# A minibinder for a Rufibacter lipoprotein

The target was a lipoprotein from Rufibacter, possibly a single domain of it.

Target sequence: MKYLRSLFLLLAPLFLFSCLEEEAPAPENYFITQKDGVKWESEQGASVGLRKGQDSKDADSLFIGGHKVDGWVSMSIGFKGVGTYKLPATGQARYYGLVGGDVVVSSYKLDKDDGNAEIVITEWNPDANVIKGTFRFRARKLTEYSTGSPETVNFTQGEFQGKVNSMP

Starting binder: QKRKRISEIFIQIKQKFAYVLDKIESDEDMDEDEKRRGEEEAIEILLKFSNVVKKAVKNNENPEVVFEILIHKLEKLLKKVKKNQ

The predicted pose of the binder on its target:
Amino acid sequence: MKYLRSLFLLLAPLFLFSCLEEEAPAPENYFITQKDGVKWESEQGASVGLRKGQDSKDADSLFIGGHKVDGWVSMSIGFKGVGTYKLPATGQARYYGLVGGDVVVSSYKLDKDDGNAEIVITEWNPDANVIKGTFRFRARKLTEYSTGSPETVNFTQGEFQGKVNSMP
Amino acid sequence: QKRKRISEIFIQIKQKFAYVLDKIESDEDMDEDEKRRGEEEAIEILLKFSNVVKKAVKNNENPEVVFEILIHKLEKLLKKVKKNQ
Repeated sequence: MKYLRSLFLLLAPLFLFSCLEEEAPAPENYFITQKDGVKWESEQGASVGLRKGQDSKDADSLFIGGHKVDGWVSMSIGFKGVGTYKLPATGQARYYGLVGGDVVVSSYKLDKDDGNAEIVITEWNPDANVIKGTFRFRARKLTEYSTGSPETVNFTQGEFQGKVNSMP
Repeated sequence: QKRKRISEIFIQIKQKFAYVLDKIESDEDMDEDEKRRGEEEAIEILLKFSNVVKKAVKNNENPEVVFEILIHKLEKLLKKVKKNQ
């Protein structure tokens, strides 16, 4: 009964595949870190944008951000896929202190003395258009507009996942 | 439909702002004072027009016009920085 065994084997994978797809959780969108040792979590998850380069001298740029009522973390890299991006050589990191989620009261840029700043892209799923990664960096104050702010802010144990938006 | 478009406006503002700052920071012909002034101008543009967009949303006005002006001003800043090299 060759045909009966062959038919059974063909049906079994279809059932398992269908069950796995139905039970798999949807990808989550998040941006979480420790800010000076205190949990800091973006209210709307990760904001991820990809700008494609126009020629071999204009590399692709990936922008990753997180936002809350009190601050906005903004990072960028010259994007080459999964890998480790040491800063500042491969990109930049910034933090803005906010009031009401939209009024900038302080501005911070990657501290030039932070020898350990990095963004790691751990997964790039072009079919689902999803990027996942980690980060850490220290930023130093450039400007404050309305209140006293700390001289530095330190982001550790950063983790993000988000759907990639095409940038014009 | 309107809530989704407003959220897209704020995301695009933040991403365009980050792009402009990256281009200013990476410019090899600008000294530190020029880079700082360009970054301060970009922040001023963002603050001015982000508040106007937020007021337009609160007042049920069309924020798309303010958004397009903001994007245009950020693009002009980037072109100005390049020309002055």

Every structure and binding outcome described here was computed rather than measured.

## Helix 1 against the target's strands

The first candidate combined A18I, D22Y and E25S, and was predicted to bind more weakly than the starting design. Originally, binder A18 lay against target F63, while D22 hydrogen-bonded to target S76 and formed a salt bridge with R94. Binder E25 paired with target K109. Losing both acids may have mattered, but the candidate had no reliable pose, and the replacements could not be judged separately.

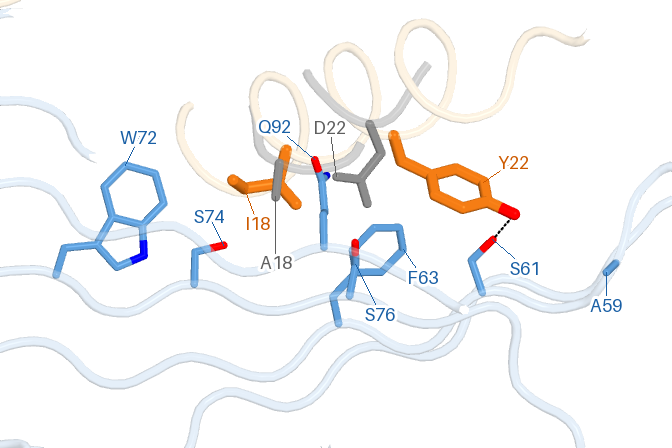
D22Y and A18I near target F63, S76 and Q92, with old side chains gray, new ones orange and target residues blue. These views use one predicted model apiece and draw its polar contacts as dashes; the description keeps to bonds found in a majority of the models.

With F17L, D22S and N51Y, again made on the starting design, predicted binding was also weaker. Binder F17 had rested on target W72 and Y96, whereas N51, on helix 2, only grazed target V103. An aromatic contact and the charge at position 22 were given up together, and no convincing complex emerged to show which counted.

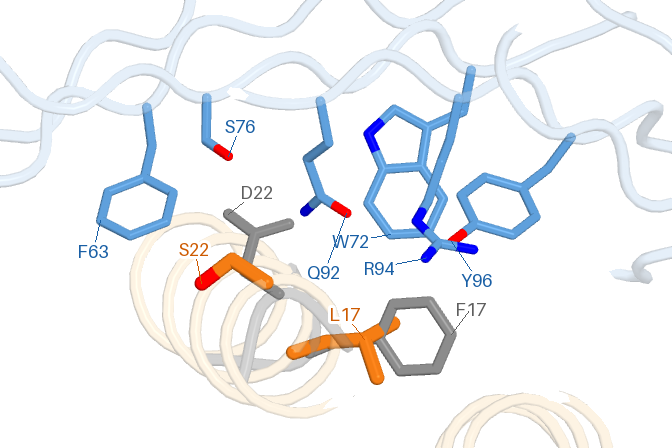
D22S and F17L near target W72, S76, R94 and Y96.

## Helix 2 and the adjoining surface

L47H, on helix 2, improved the modelled interface greatly and was carried forward. The leucine had packed on target V103 and V104. The histidine instead hydrogen-bonded to the V104 backbone and lay against target Y145, plausibly a good match for an exposed strand backbone beside an aromatic ring. Binder I43 now met target S107, and binder E39 reached target K109 and took over the R94 salt bridge from D22.

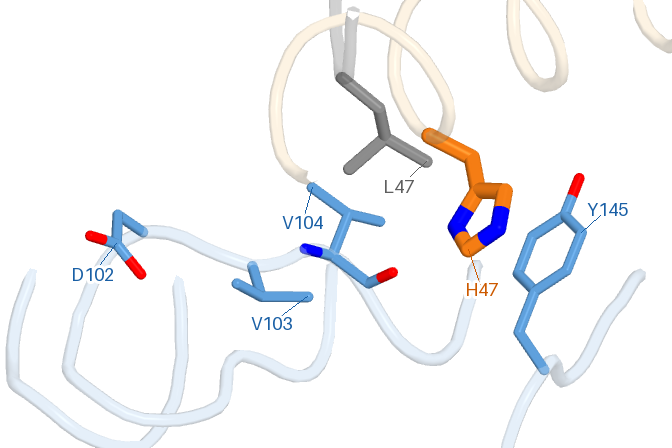
L47H beside target V103, V104 and Y145.

A candidate carrying L21F, E25F and E39N was predicted to bind far more weakly than the best design so far, and it lacked a dependable pose. Binder L21 had packed on target R94, E25 had paired with target K109, and E39 with both. I suspect that adding bulk while removing the acids suited this positive patch poorly.

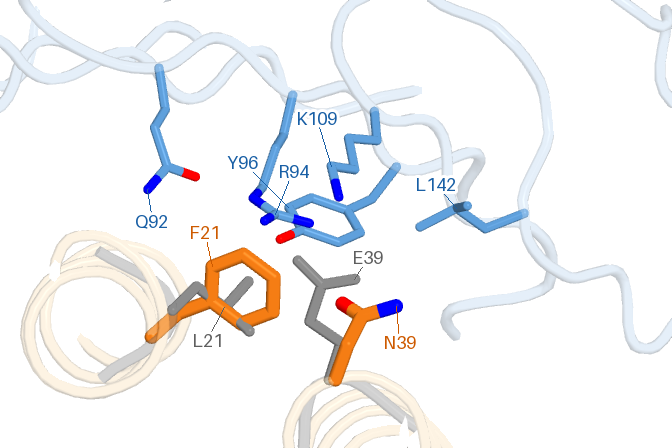
E39N and L21F near target R94 and K109, overlaid on the earlier design's pose.

I43Y alone was predicted to be very harmful. The binder's isoleucine had sat against target S107, and with tyrosine the binder could not be placed with confidence. The larger ring may simply not have had room.

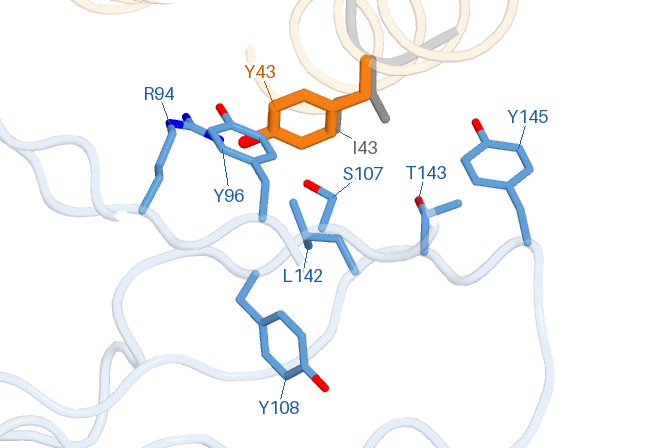
I43Y near target S107, L142 and Y145, overlaid on the earlier design's pose.

## Around the target's F63 and W72

On helix 1, Y19H made the modelled interface deteriorate sharply. The histidine kept the tyrosine's packing on target R51 and F63 but lost its hydrogen bond to R51. Meanwhile, the salt bridge to target R94 passed from binder E39 back to D22. That exchange suggested a wider shift, so the missing hydrogen bond need not have been the cause.

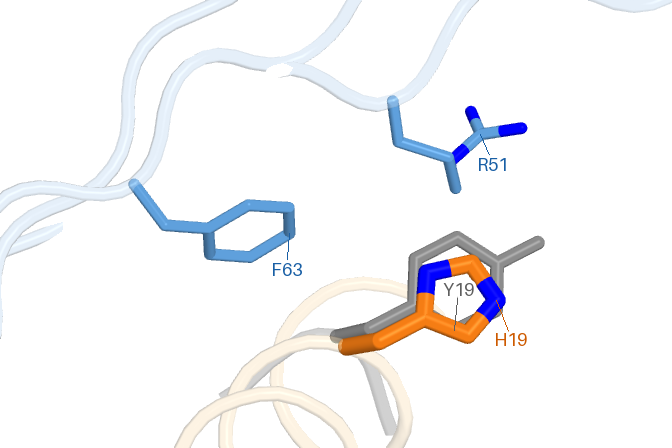
Y19H beside target R51 and F63.

D22W was predicted to bind more tightly, and joined L47H in the best design so far. The aspartate had been hydrogen-bonding to target S76 and Q92. Tryptophan spread across target S61, F63, S76, I77 and G78, while binder E39 gained packing on target R94. The small serine and glycine residues probably left a shallow surface that a broad, flat ring could cover.

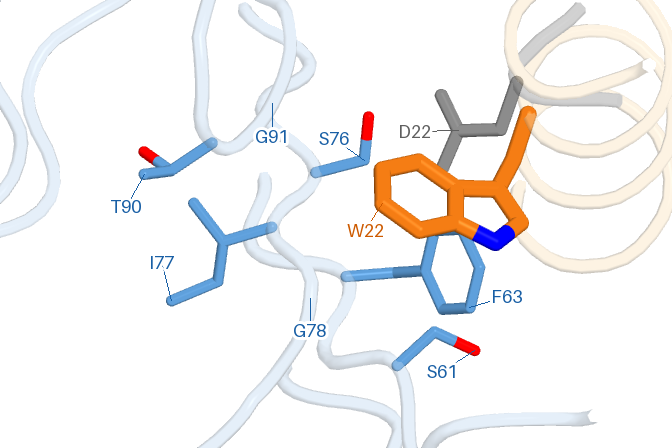
D22W with target S61, F63, S76, I77 and G78.

When F17L was tested by itself, predicted binding was weaker. Phenylalanine had touched both W72 and Y96 of the target, but leucine reached only W72. Binder I11 and K14 picked up contacts, yet A18 came off target F63 and E39 lost packing on target R94 and K109. The ring seemed better able to span the aromatic pair.

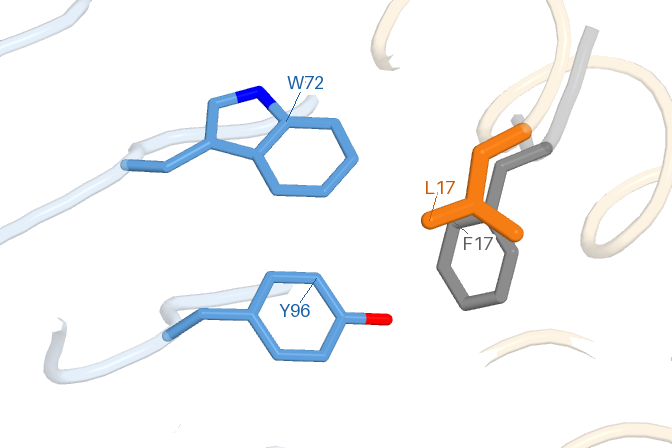
F17L beside target W72 and Y96.

Together, A18F, E39Y and E44Q were predicted to be strongly harmful, leaving no trustworthy pose. Binder A18 had fitted against target F63, E39 had paired with target R94 and K109, and E44 had hydrogen-bonded to target Y145. Crowding at position 18 and the loss of charge were both plausible causes.

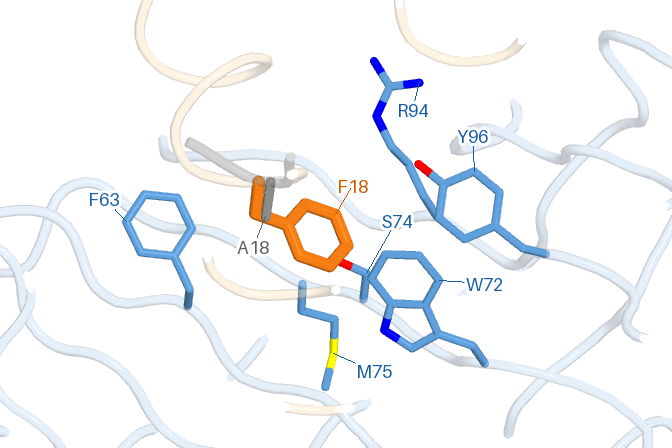
A18F near target F63, W72 and S74, overlaid on the earlier design's pose.

Predicted binding fell steeply with W22I. Isoleucine retained target F63 and S76 but missed S61, I77 and G78, and binder E39 again lost packing on target R94 and K109. Being hydrophobic was apparently not enough here; the breadth of the tryptophan seemed to matter.

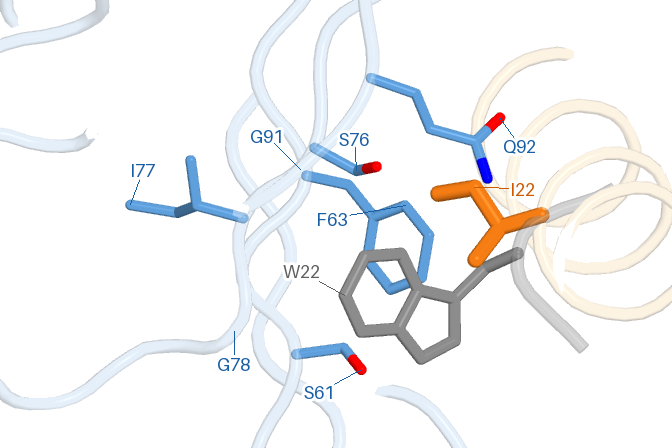
W22I with target S61, F63, S76, I77 and G78.

## The charged patch and the margins

The E39Q candidate was predicted to bind much more weakly. Glutamine is nearly the same shape as glutamate, but it offered only a hydrogen bond to target R94 in place of salt bridges to R94 and K109. Binder W22 also shifted, losing packing on target S61 and G78, and new hydrogen bonds elsewhere did not compensate. This was the clearest sign that position 39 needed its negative charge.

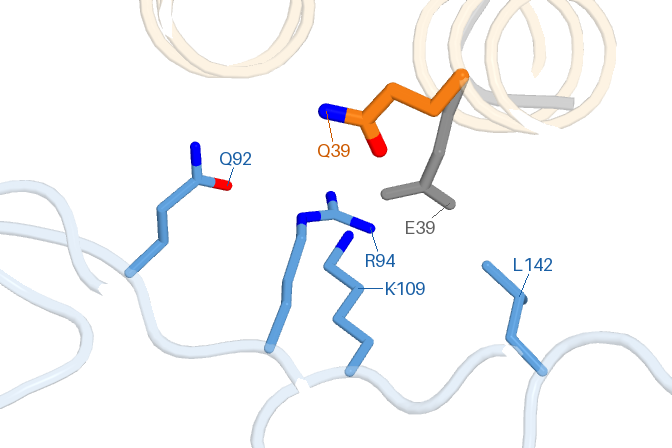
E39Q near target R94, K109 and L142.

With F10Y, on helix 1, the modelled interface deteriorated markedly. Phenylalanine had packed on target D102, which tyrosine scarcely reached. Farther away, binder W22 lost packing on target S61, E25 on Q92, and E39 on R94. The added hydroxyl may have disturbed how the binder sat, though the local contacts hardly explained so large an effect.

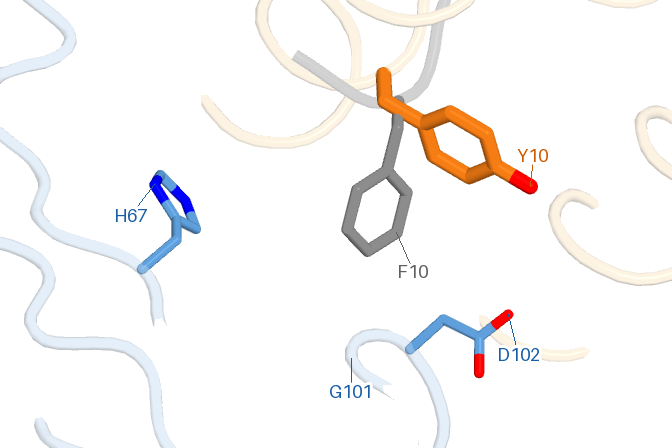
F10Y near target H67, G101 and D102.

L46N, on helix 2, gave far weaker predicted binding. Leucine had lain against target W72 and V104, and the asparagine version found no well-defined pose. A short polar amide was probably a poor substitute between those hydrophobic side chains.

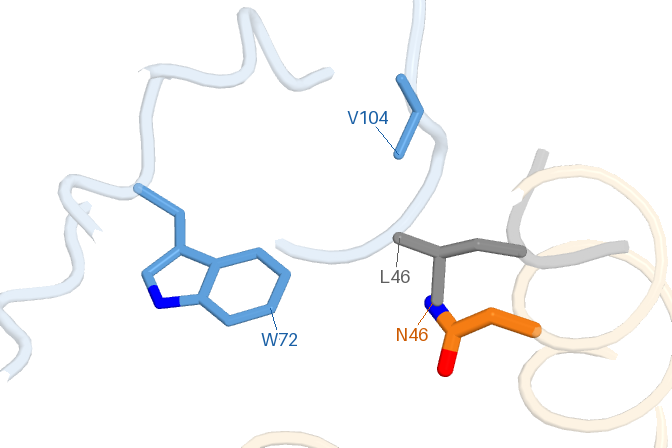
L46N beside target W72 and V104.

The combination of F10I, Y19F and K23M was predicted to be harmful. Binder position 10 lost target D102, and position 23 lost its faint contact with target D58. Phenylalanine at position 19 still packed on target R51 and F63, without the hydrogen bond, and binder W22 slipped off target S61. No single replacement could be blamed.

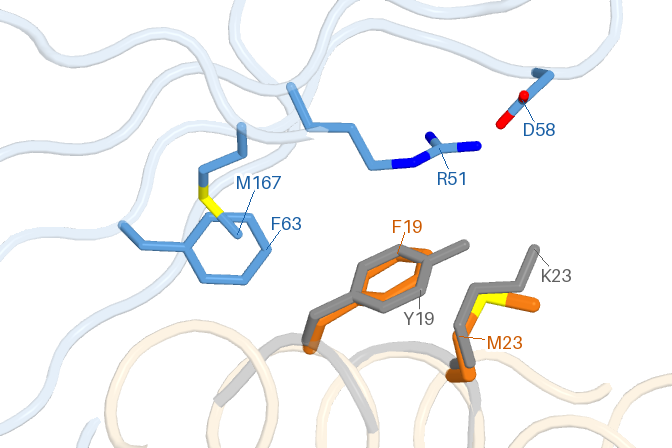
Y19F and K23M near target R51, D58 and F63.

F10T was predicted to be harmless, leaving binding about the same, and was not kept. Threonine made no lasting contact with the target, while binder K14 gained a hydrogen bond to target H67. Packing on target D102 therefore looked dispensable, which suggested that the tyrosine's difficulty had been its extra hydroxyl rather than that lost contact.

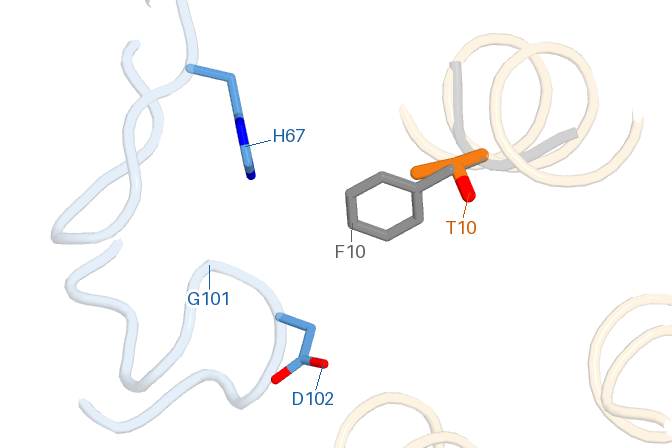
F10T near target H67, G101 and D102.

After K14E, A18V and K23L, the modelled interface deteriorated severely, and the binder's placement was uncertain. Binder K14 had lain on target W72 and A18 on target F63, while K23 only brushed target D58. The charge reversal or the branched valine might have been responsible, but neither was tested alone.

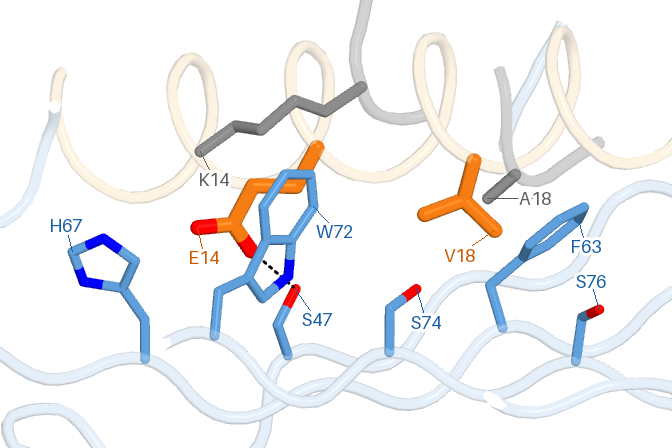
A18V and K14E near target F63, H67 and W72.

A candidate with Y19N, V53I and V57R was predicted to bind more tightly, and all three replacements were kept. On helix 2, binder V57 had made no stable target contact, whereas arginine formed a salt bridge with target D102. Position 53 stayed clear of the target. Binder N19 kept target F63 but gave up R51, and binder L46 lost target W72. The new salt bridge was an attractive explanation, although it was never isolated. The hydrogen bond to R51 was evidently not essential in this setting.

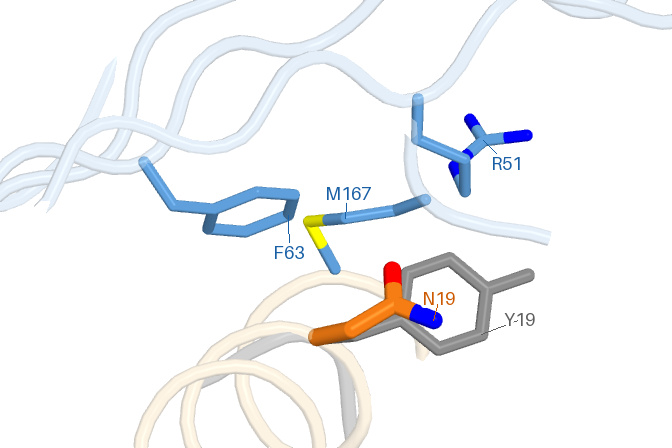
Y19N near target R51, F63 and M167.

## What this target wants from a binder

That last candidate was the best overall, carrying Y19N, D22W, L47H, V53I and V57R. Its interface was confidently modelled, and its predicted binding was far stronger than the starting design's.

Final binder: QKRKRISEIFIQIKQKFANVLWKIESDEDMDEDEKRRGEEEAIEILHKFSNVIKKARKNNENPEVVFEILIHKLEKLLKKVKKNQ

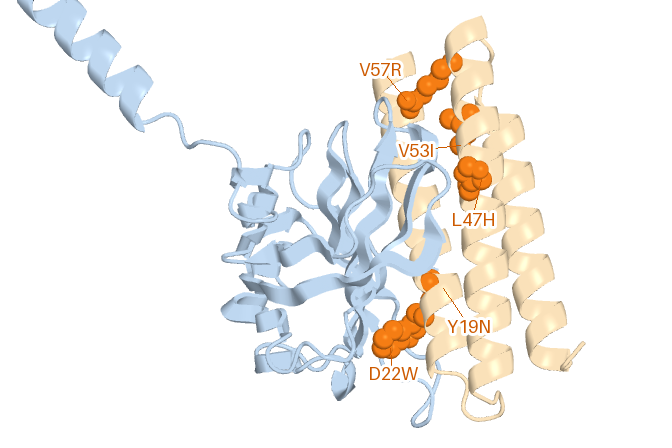
The final complex, with the target pale blue, the binder pale orange and side chains that differ from the start as orange spheres.

On the binder's helix 1, the predictions favored a broad tryptophan at position 22 over target S61, F63 and S76 to G78, and phenylalanine at 17 across target W72 and Y96. Alanine at 18 looked the safest choice, although larger residues were tried only in combinations.

On helix 2, they favored histidine at 47 for the target's V104 backbone and Y145, and glutamate at 39 for target R94 and K109. They also preferred isoleucine at 43 against target S107 and hydrophobic leucine at 46 against target V104. Arginine at 57, facing target D102, had more tentative support.

The predictions argued against neutralizing binder E39, shrinking F17 or W22, making L46 polar, and placing tyrosine at 10 or 43 or histidine at 19. Position 10 tolerated a small threonine and position 19 accepted asparagine alongside other replacements, so these sites appeared to offer some freedom, provided the choice of side chain left the main contacts in place.